# Working through a nanobody interface with a MerR family regulator

The starting design was a 113-residue nanobody (VHH) that sat against a mostly helical surface of a MerR family transcriptional regulator from Gammaproteobacteria.

Target sequence: MKRHADKVADTMTIGGLAKAAGVNVETIRYYQRRGLLSEPERPPGGIRRYSAANIDRLTFVKTAQQLGFSLDEISDLLRLEDGAHCQEASALAEH

Starting nanobody: DVQLVESGGGLVQPGGSLRLSCAASESIYRMKQMAWYRQGPGEQRELVAVIFGEVIPLYADSVKGRFTISRDNAKNMVYLLMSNLRPEDTAVYYCNRNETDPWGQGTQVTVSS

Predicted complex (target, then binder):
């Protein structure tokens, strides 16, 4: 599938991601360990790079916690959003 | 930088309705999340509602069932439809995506008999 090649237009470090979402790096690491955020691959000899999609997901996790949702509930909500994107993309690709 | 302008507030009777609007200087389809906050007299600003993508509107318990968040990407607008308003809904209302954008002036909602 060609979609993977076009995902990285603007990238930032984990520090940049933290600043963009208004959290500290430790919070990002915690969400990664809980499976709420992906951990991008580290290029050989480089550092991990994050995208606007990572900002979006991190922002949502932070905001849903503020509304009193547990991390398990947030994980379930994100699965629904991820499934909706897959279904929509599949439908468009078939038509 | 995103600039956010809230409007639609006013004075209403208890039980009344209002629709707040948030105009964004950049296309909101690029901003996957938008949220409404409010700050009552002498209180801290609190999150009221958030819309994430096309699937997930979430609400604070205090407004659930009475408020509806929505977006119109073509008009670059986010809305908060408030129904069955109560005096405790009196506040200045703000839109923001995650508290990291500069806050706008807000729009005053006053619910009074």
């Amino acid at each position: 599938m060609k979609r993977h090649a076009d995902k990285v237009a603007d990238t930032m470090t984990i520090g940049g991601l933290a600043k963009a979402a208004g959290v500290n790096v430790e919070t990002i690491r915690y969400y990664q360990r809980r499976g709420l955020l992906s951990e991008p691959e580290r290029p050989p000899g480089g550092i991990r790079r994050y995208s606007a999609a990572n900002i979006d997901r991190l922002t949502f996790v932070k905001t849903a916690q503020q509304l009193g949702f547990s991390l398990d509930e947030i994980s379930d909500l994100l699965r629904l959003e991820d499934g909706a994107h897959c279904q929509e993309a599949s439908a468009l690709a078939e038509h | 930088d995103v600039q956010l302008v809230e409007s639609g507030g006013g004075l209403v009777q208890p039980g009344g309705s209002l629709r707040l609007s948030c105009a964004a200087s950049e296309s909101i389809y690029r901003m996957k999340q938008m949220a409404w906050y409010r700050q009552g007299p002498g209180e801290q600003r609190e999150l009221v509602a958030v819309i994430f993508g096309e699937v997930i509107p979430l609400y604070a318990d205090s407004v659930k069932g009475r408020f509806t968040i929505s977006r119109d990407n073509a008009k670059n607008m986010v809305y908060l439809l408030m129904s069955n308003l109560r005096p405790e809904d009196t506040a200045v209302y703000y839109c923001n995506r995650n508290e990291t954008d500069p806050w706008g002036q807000g729009t005053q909602v006053t619910v009074s008999s």

All structures and binding changes here came from computational prediction, and none was measured. Numbering is sequential along each chain, with no antibody scheme.

The binder's CDR2 residues Phe52, Ile56 and Leu58 covered a hydrophobic patch around target Phe60, while binder Leu47 and Val50 leaned on target Thr63. CDR1 and CDR3 added polar contacts. Each variant was made from the baseline, meaning the best design so far, and only improvements were carried forward.

## 1. p.Phe52Tyr

Binder Phe52 lay against target Asp56, Phe60 and Glu81. Under p.Phe52Tyr, the predicted interface became neither stronger nor weaker. Tyrosine traded target Asp56 for Leu78, apparently an even exchange that kept a ring against Phe60.

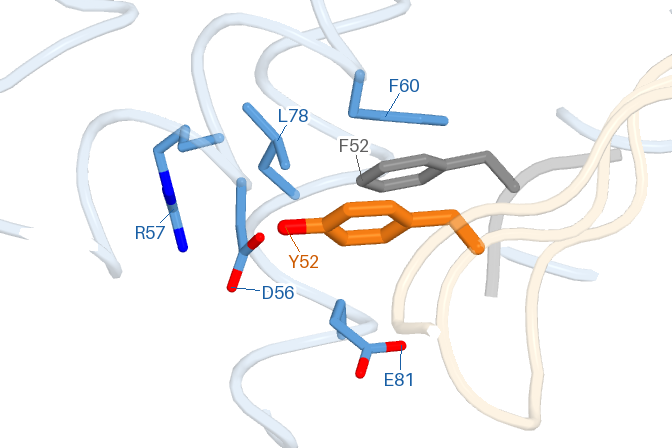
p.Phe52Tyr, with the old side chain gray, the new one orange, and target Asp56, Phe60, Leu78 and Glu81 blue. Throughout, dashed lines are the polar contacts of just the one model drawn; the discussion ignores those that don't recur across predictions.

## 2. p.Lys32Pro

In CDR1, Lys32 touched target Asp56 and formed a salt bridge with Glu81. With proline there, modelled engagement was impaired. The bridge disappeared, as did some contacts of binder Gln33, Leu47 and Phe52, so lost charge and a constrained backbone may both have mattered.

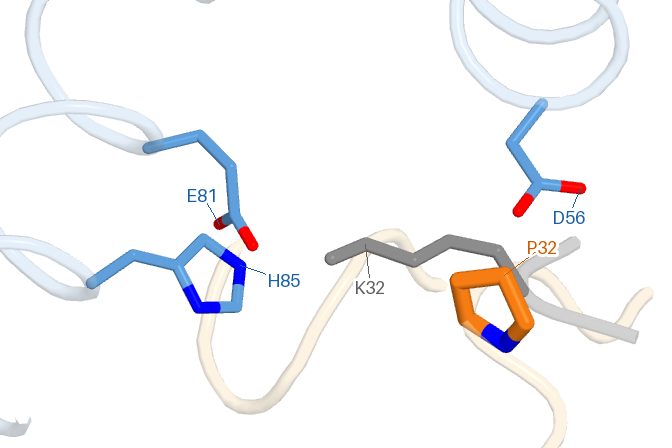
p.Lys32Pro beside target Asp56 and Glu81.

## 3. p.Val50Leu and p.Ile56Gly

Binder Val50 touched target Thr63, and binder Ile56 met target Phe60 and Leu77. The prediction amounted to a neutral change. Glycine made no lasting contact, but leucine added target Phe60 and Leu67, and binder Val55 took over Ile56's partners, plausibly compensating.

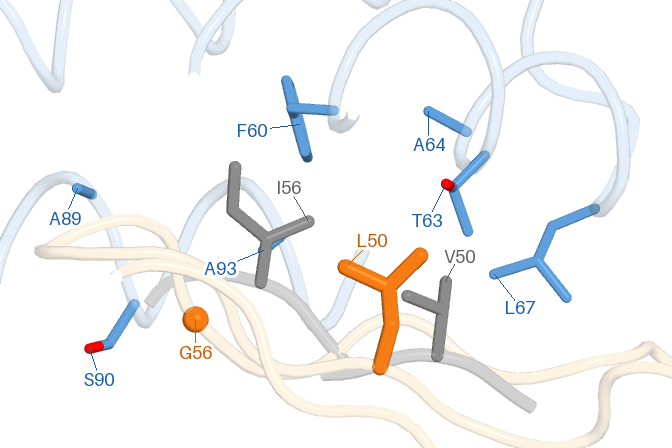
p.Val50Leu and p.Ile56Gly with target Phe60, Thr63 and Leu67.

## 4. p.Gln33Glu

Gln33 in CDR1 rested on target Thr59 and hydrogen-bonded to Thr63. The predicted consequence was greatly weakened binding. No reliable pose emerged, although burying a carboxylate at this interface would probably be costly.

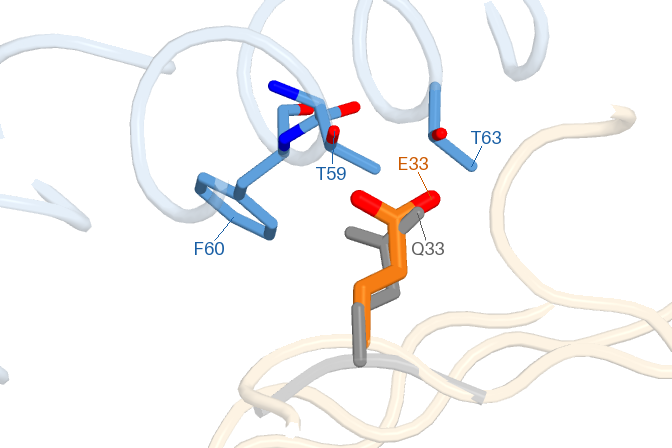
p.Gln33Glu laid onto the earlier pose, near target Thr59, Phe60 and Thr63.

## 5. p.Phe52Tyr and p.Leu58Phe

Binder Phe52 met target Asp56, Phe60 and Glu81, while binder Leu58 nestled among target Phe60, Ala64, Leu67, Phe69 and Leu77. Under this pair, the computed interface became far weaker. The binder could not be placed with confidence. Since tyrosine alone had been tolerated, crowding at position 58 was the likelier cause.

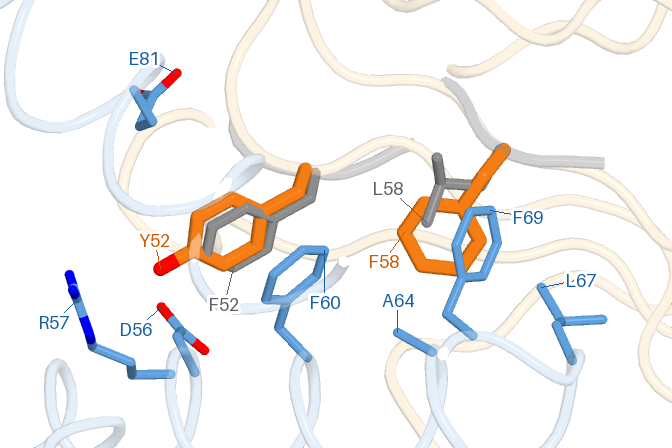
p.Leu58Phe and p.Phe52Tyr with target Phe60, Ala64, Leu67 and Phe69.

## 6. p.Gln33Ile and p.Val55Leu

Binder Gln33 contacted target Thr59 and Thr63, while Val55 in CDR2 only grazed target Glu81 and Ala84. With both replacements, predicted engagement was enhanced, and this became the baseline.

Ile33 gave up the hydrogen bond to target Thr63 and settled against Asp56, Thr59 and Phe60. Leu55 reached target Phe60 and Glu81, and binder Thr100 gained a hydrogen bond to the target Ala20 backbone. Fuller hydrophobic coverage of Phe60 probably helped, though neither replacement was tested alone.

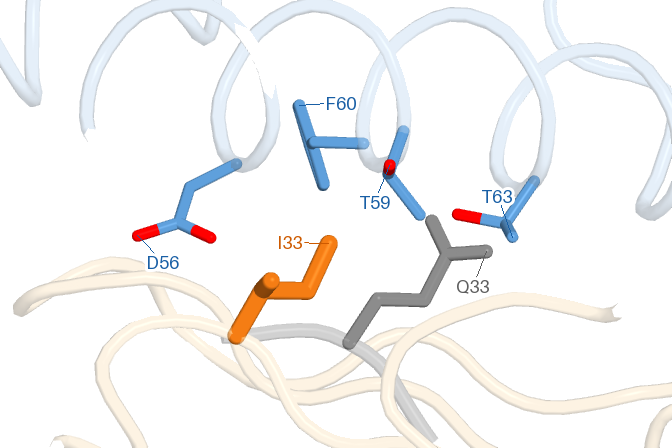
p.Gln33Ile with target Asp56, Thr59, Phe60 and Thr63.

## 7. p.Lys32Arg and p.Phe52Met

Binder Lys32 now only brushed target Asp56 and Glu81, while binder Phe52 contacted target Asp56, Arg57, Phe60 and Leu78. The pair was a predicted setback. Arginine formed a salt bridge with target Glu81, but methionine missed Leu78. Losing the ring may have outweighed the new charge pair.

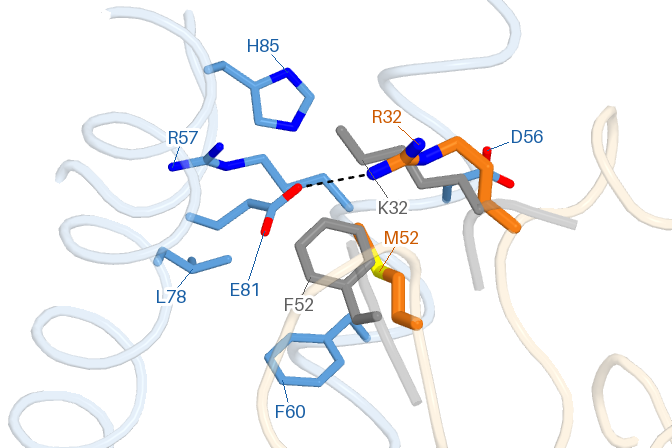
p.Phe52Met and p.Lys32Arg with target Asp56, Phe60, Leu78 and Glu81.

## 8. p.Phe52Ile and p.Glu54Ser

Binder Phe52 occupied that same site, and the backbone of neighboring Glu54 hydrogen-bonded to target Glu81. The expected consequence was much weaker binding. The pose shifted: Ile52 met target Asp56, Thr59 and Phe60, Ser54 scarcely reached Glu81, and binder Ile33 lost its packing. The branched Ile52 may have displaced it, but the replacements were not separated.

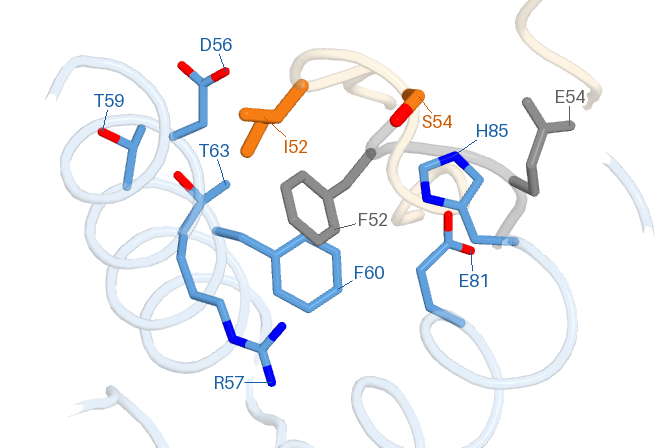
p.Phe52Ile and p.Glu54Ser with target Asp56, Thr59, Phe60 and Glu81.

## 9. p.Gly53Asn

Gly53 in CDR2 lightly touched target Glu81. With asparagine, the modelled interface became far weaker. Asn53 found no stable partner, and binder Ile33 and Phe52 both lost target Asp56. Glycine perhaps allowed a turn that positioned those side chains.

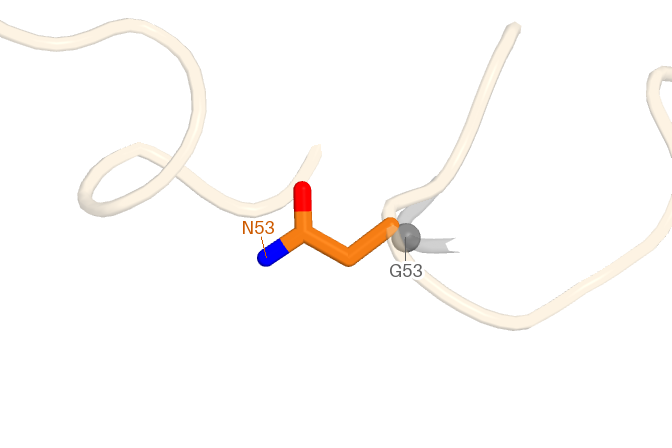
p.Gly53Asn, with the old binder laid onto the new pose.

## 10. p.Thr100Leu and p.Asp101Leu

In CDR3, Thr100 hydrogen-bonded to the target Ala20 backbone, while Asp101 had no consistent target partner. With leucine at both, predicted engagement was impaired. Leu100 skimmed target Ala20 and Ile55, and Leu101 stayed unengaged, so the added hydrophobic surface apparently found little to cover.

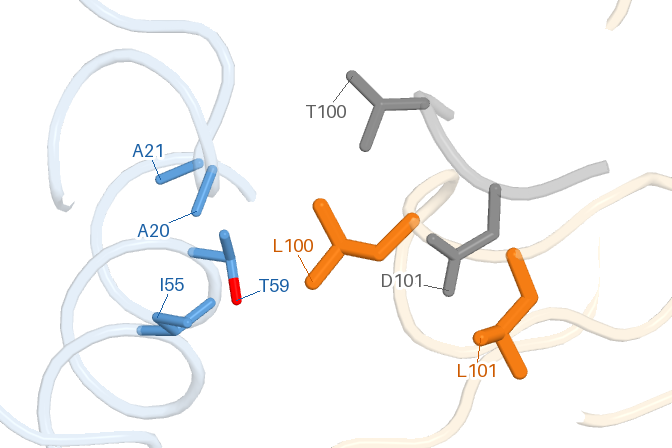
p.Thr100Leu and p.Asp101Leu near target Ala20 and Ile55, with the old binder laid onto the new pose.

## 11. p.Thr100Leu

Here only binder Thr100, the partner of target Ala20, was replaced. The computed result was a neutral change. Leucine rested on target Ala21, and binder Lys32 and Val50 gained contacts. The hydrogen bond thus looked dispensable, which implicated p.Asp101Leu in the previous setback.

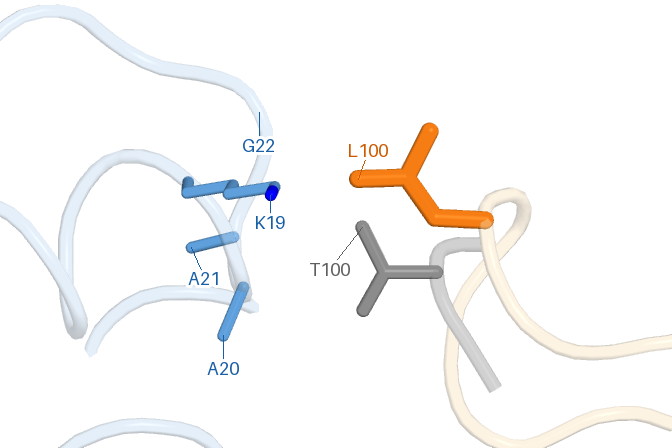
p.Thr100Leu beside target Ala20 and Ala21.

## 12. p.Arg30Gly

Arg30 in CDR1 had no persistent target contact. Binding was predicted to be preserved with glycine. Gly30 just brushed target Asp56, and the binder Lys32 backbone hydrogen-bonded to that residue. Arginine seemingly contributed little in this baseline.

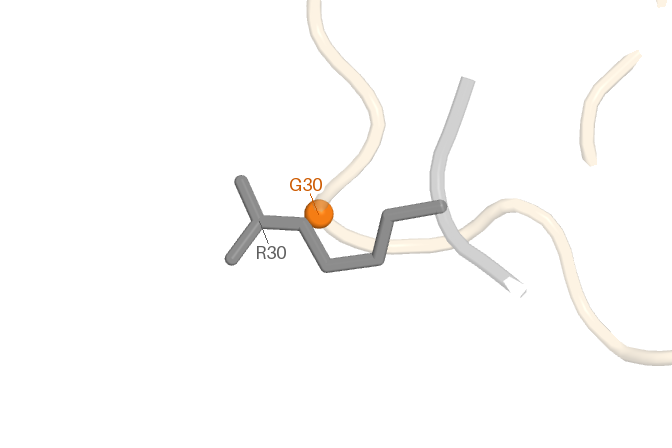
Close-up of p.Arg30Gly.

## 13. p.Asn98Asp

Asn98 in CDR3 sat against target Thr59. Under p.Asn98Asp, the predicted interface became much weaker. There was no dependable pose to inspect. Because aspartate is nearly the same shape as asparagine, its negative charge was the likely problem.

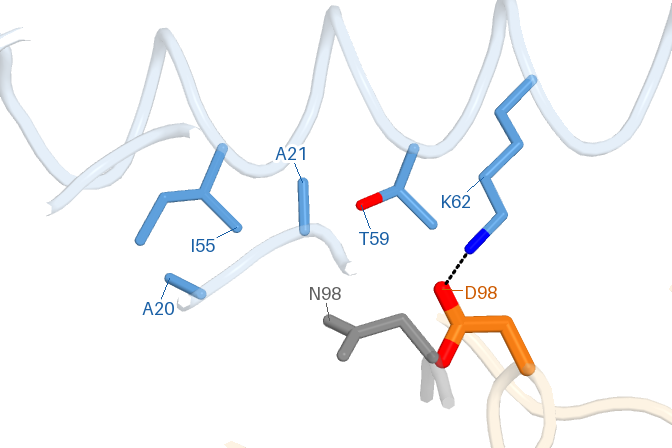
p.Asn98Asp with target Ile55, Thr59 and Lys62.

## 14. p.Leu55Met and p.Thr100Ile

Binder Leu55 touched target Phe60 and Glu81, and binder Thr100 bonded to target Ala20. With these replacements, modelled engagement was severely impaired. Methionine kept leucine's partners and added target Leu77, while isoleucine held no regular contact. The contacts did not explain so large a drop, since losing the Ala20 bond had been tolerated before.

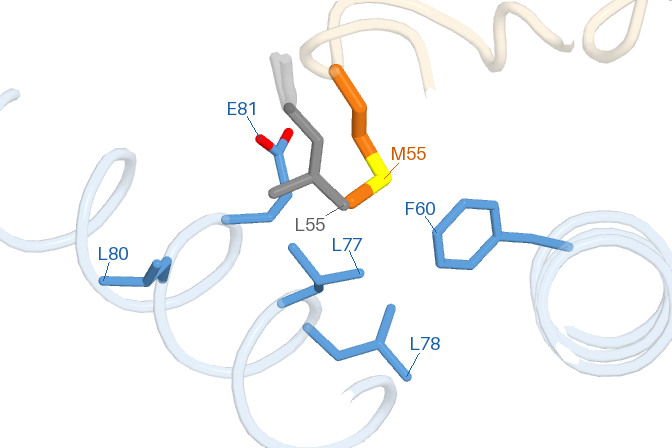
p.Leu55Met with target Phe60, Leu77 and Glu81.

## 15. p.Tyr59Asp and p.Thr100Arg

Tyr59 in CDR2 grazed target Leu67, and binder Thr100 held its bond to target Ala20. Overall, the prediction was a setback. Asp59 remained marginal, while Arg100 met target Ile55 and formed a salt bridge with Asp56. Among other rearrangements, binder Leu58 lost target Leu77, possibly offsetting those gains.

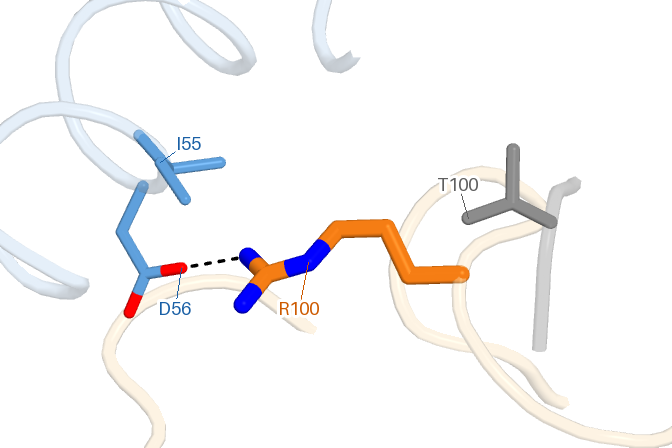
p.Thr100Arg near target Ile55 and Asp56, with the old binder laid onto the new pose.

## 16. p.Leu58Phe

Binder Leu58 fitted among target Phe60, Ala64, Phe69 and Leu77. The computed consequence of phenylalanine was sharply weakened binding. As in variant 5, the pose was uncertain, supporting the inference that this pocket could not accommodate a rigid, larger ring.

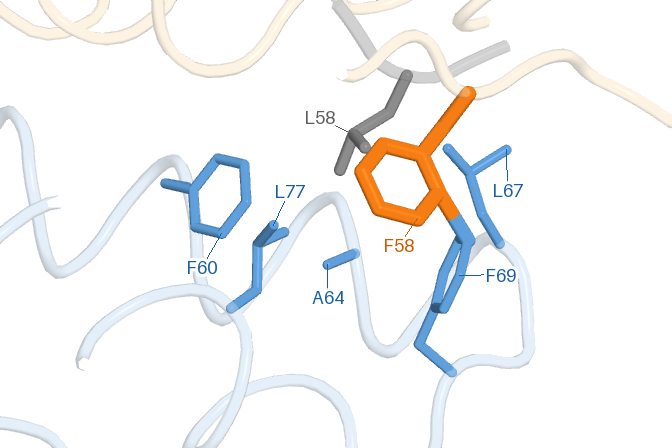
p.Leu58Phe with target Phe60, Ala64, Phe69 and Leu77.

## 17. p.Phe52Tyr

Binder Phe52, now accompanied by Ile33 and Leu55, lay against target Asp56, Arg57, Phe60 and Leu78. Under p.Phe52Tyr, the predicted interface became stronger, making this the baseline. Tyrosine kept the same partners, and binder Val50 regained target Thr63. Those contacts explained little, but the hydroxyl may have suited the polar rim better in this setting than in variant 1.

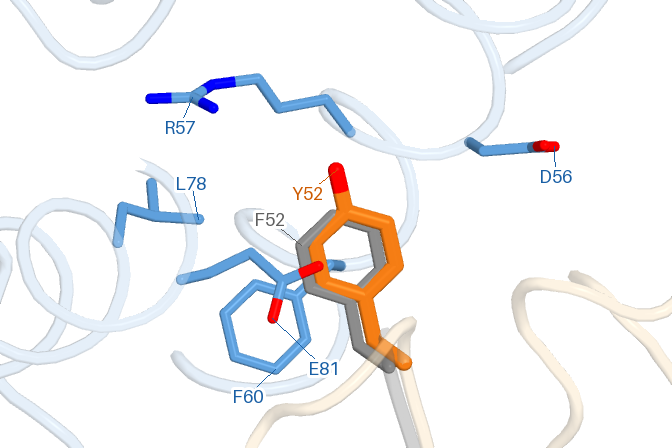
p.Phe52Tyr with target Asp56, Arg57, Phe60 and Leu78.

## What this target wants from a binder

The best design carried p.Gln33Ile, p.Phe52Tyr and p.Val55Leu. Its predicted binding was far better than the start's, with moderate confidence in the interface.

Final nanobody: DVQLVESGGGLVQPGGSLRLSCAASESIYRMKIMAWYRQGPGEQRELVAVIYGELIPLYADSVKGRFTISRDNAKNMVYLLMSNLRPEDTAVYYCNRNETDPWGQGTQVTVSS

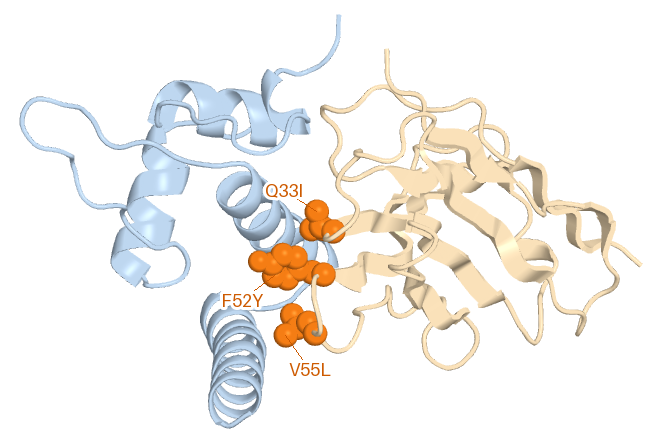
The final complex, with the target pale blue, the binder pale orange and side chains that differ from the start as orange spheres.

The predictions favored surrounding target Phe60 with binder Ile33 and Leu55, an aromatic residue at 52 (tyrosine once those two were present), and leucine at 58. Binder Leu47 and Val50 extended the nonpolar contact over target Thr63. Glycine at binder position 53 and neutral Asn98 beside target Thr59 were worth keeping, as probably was binder Asp101.

The binder's edges allowed some latitude. Leu100 was tolerated, and so was Gly30, although Arg30 formed a salt bridge with target Asp56 in the final model. The predictions disfavored acidic residues at binder positions 33 and 98, phenylalanine at 58, proline at 32 and asparagine at 53, and new salt bridges did not rescue variants that also lost hydrophobic packing.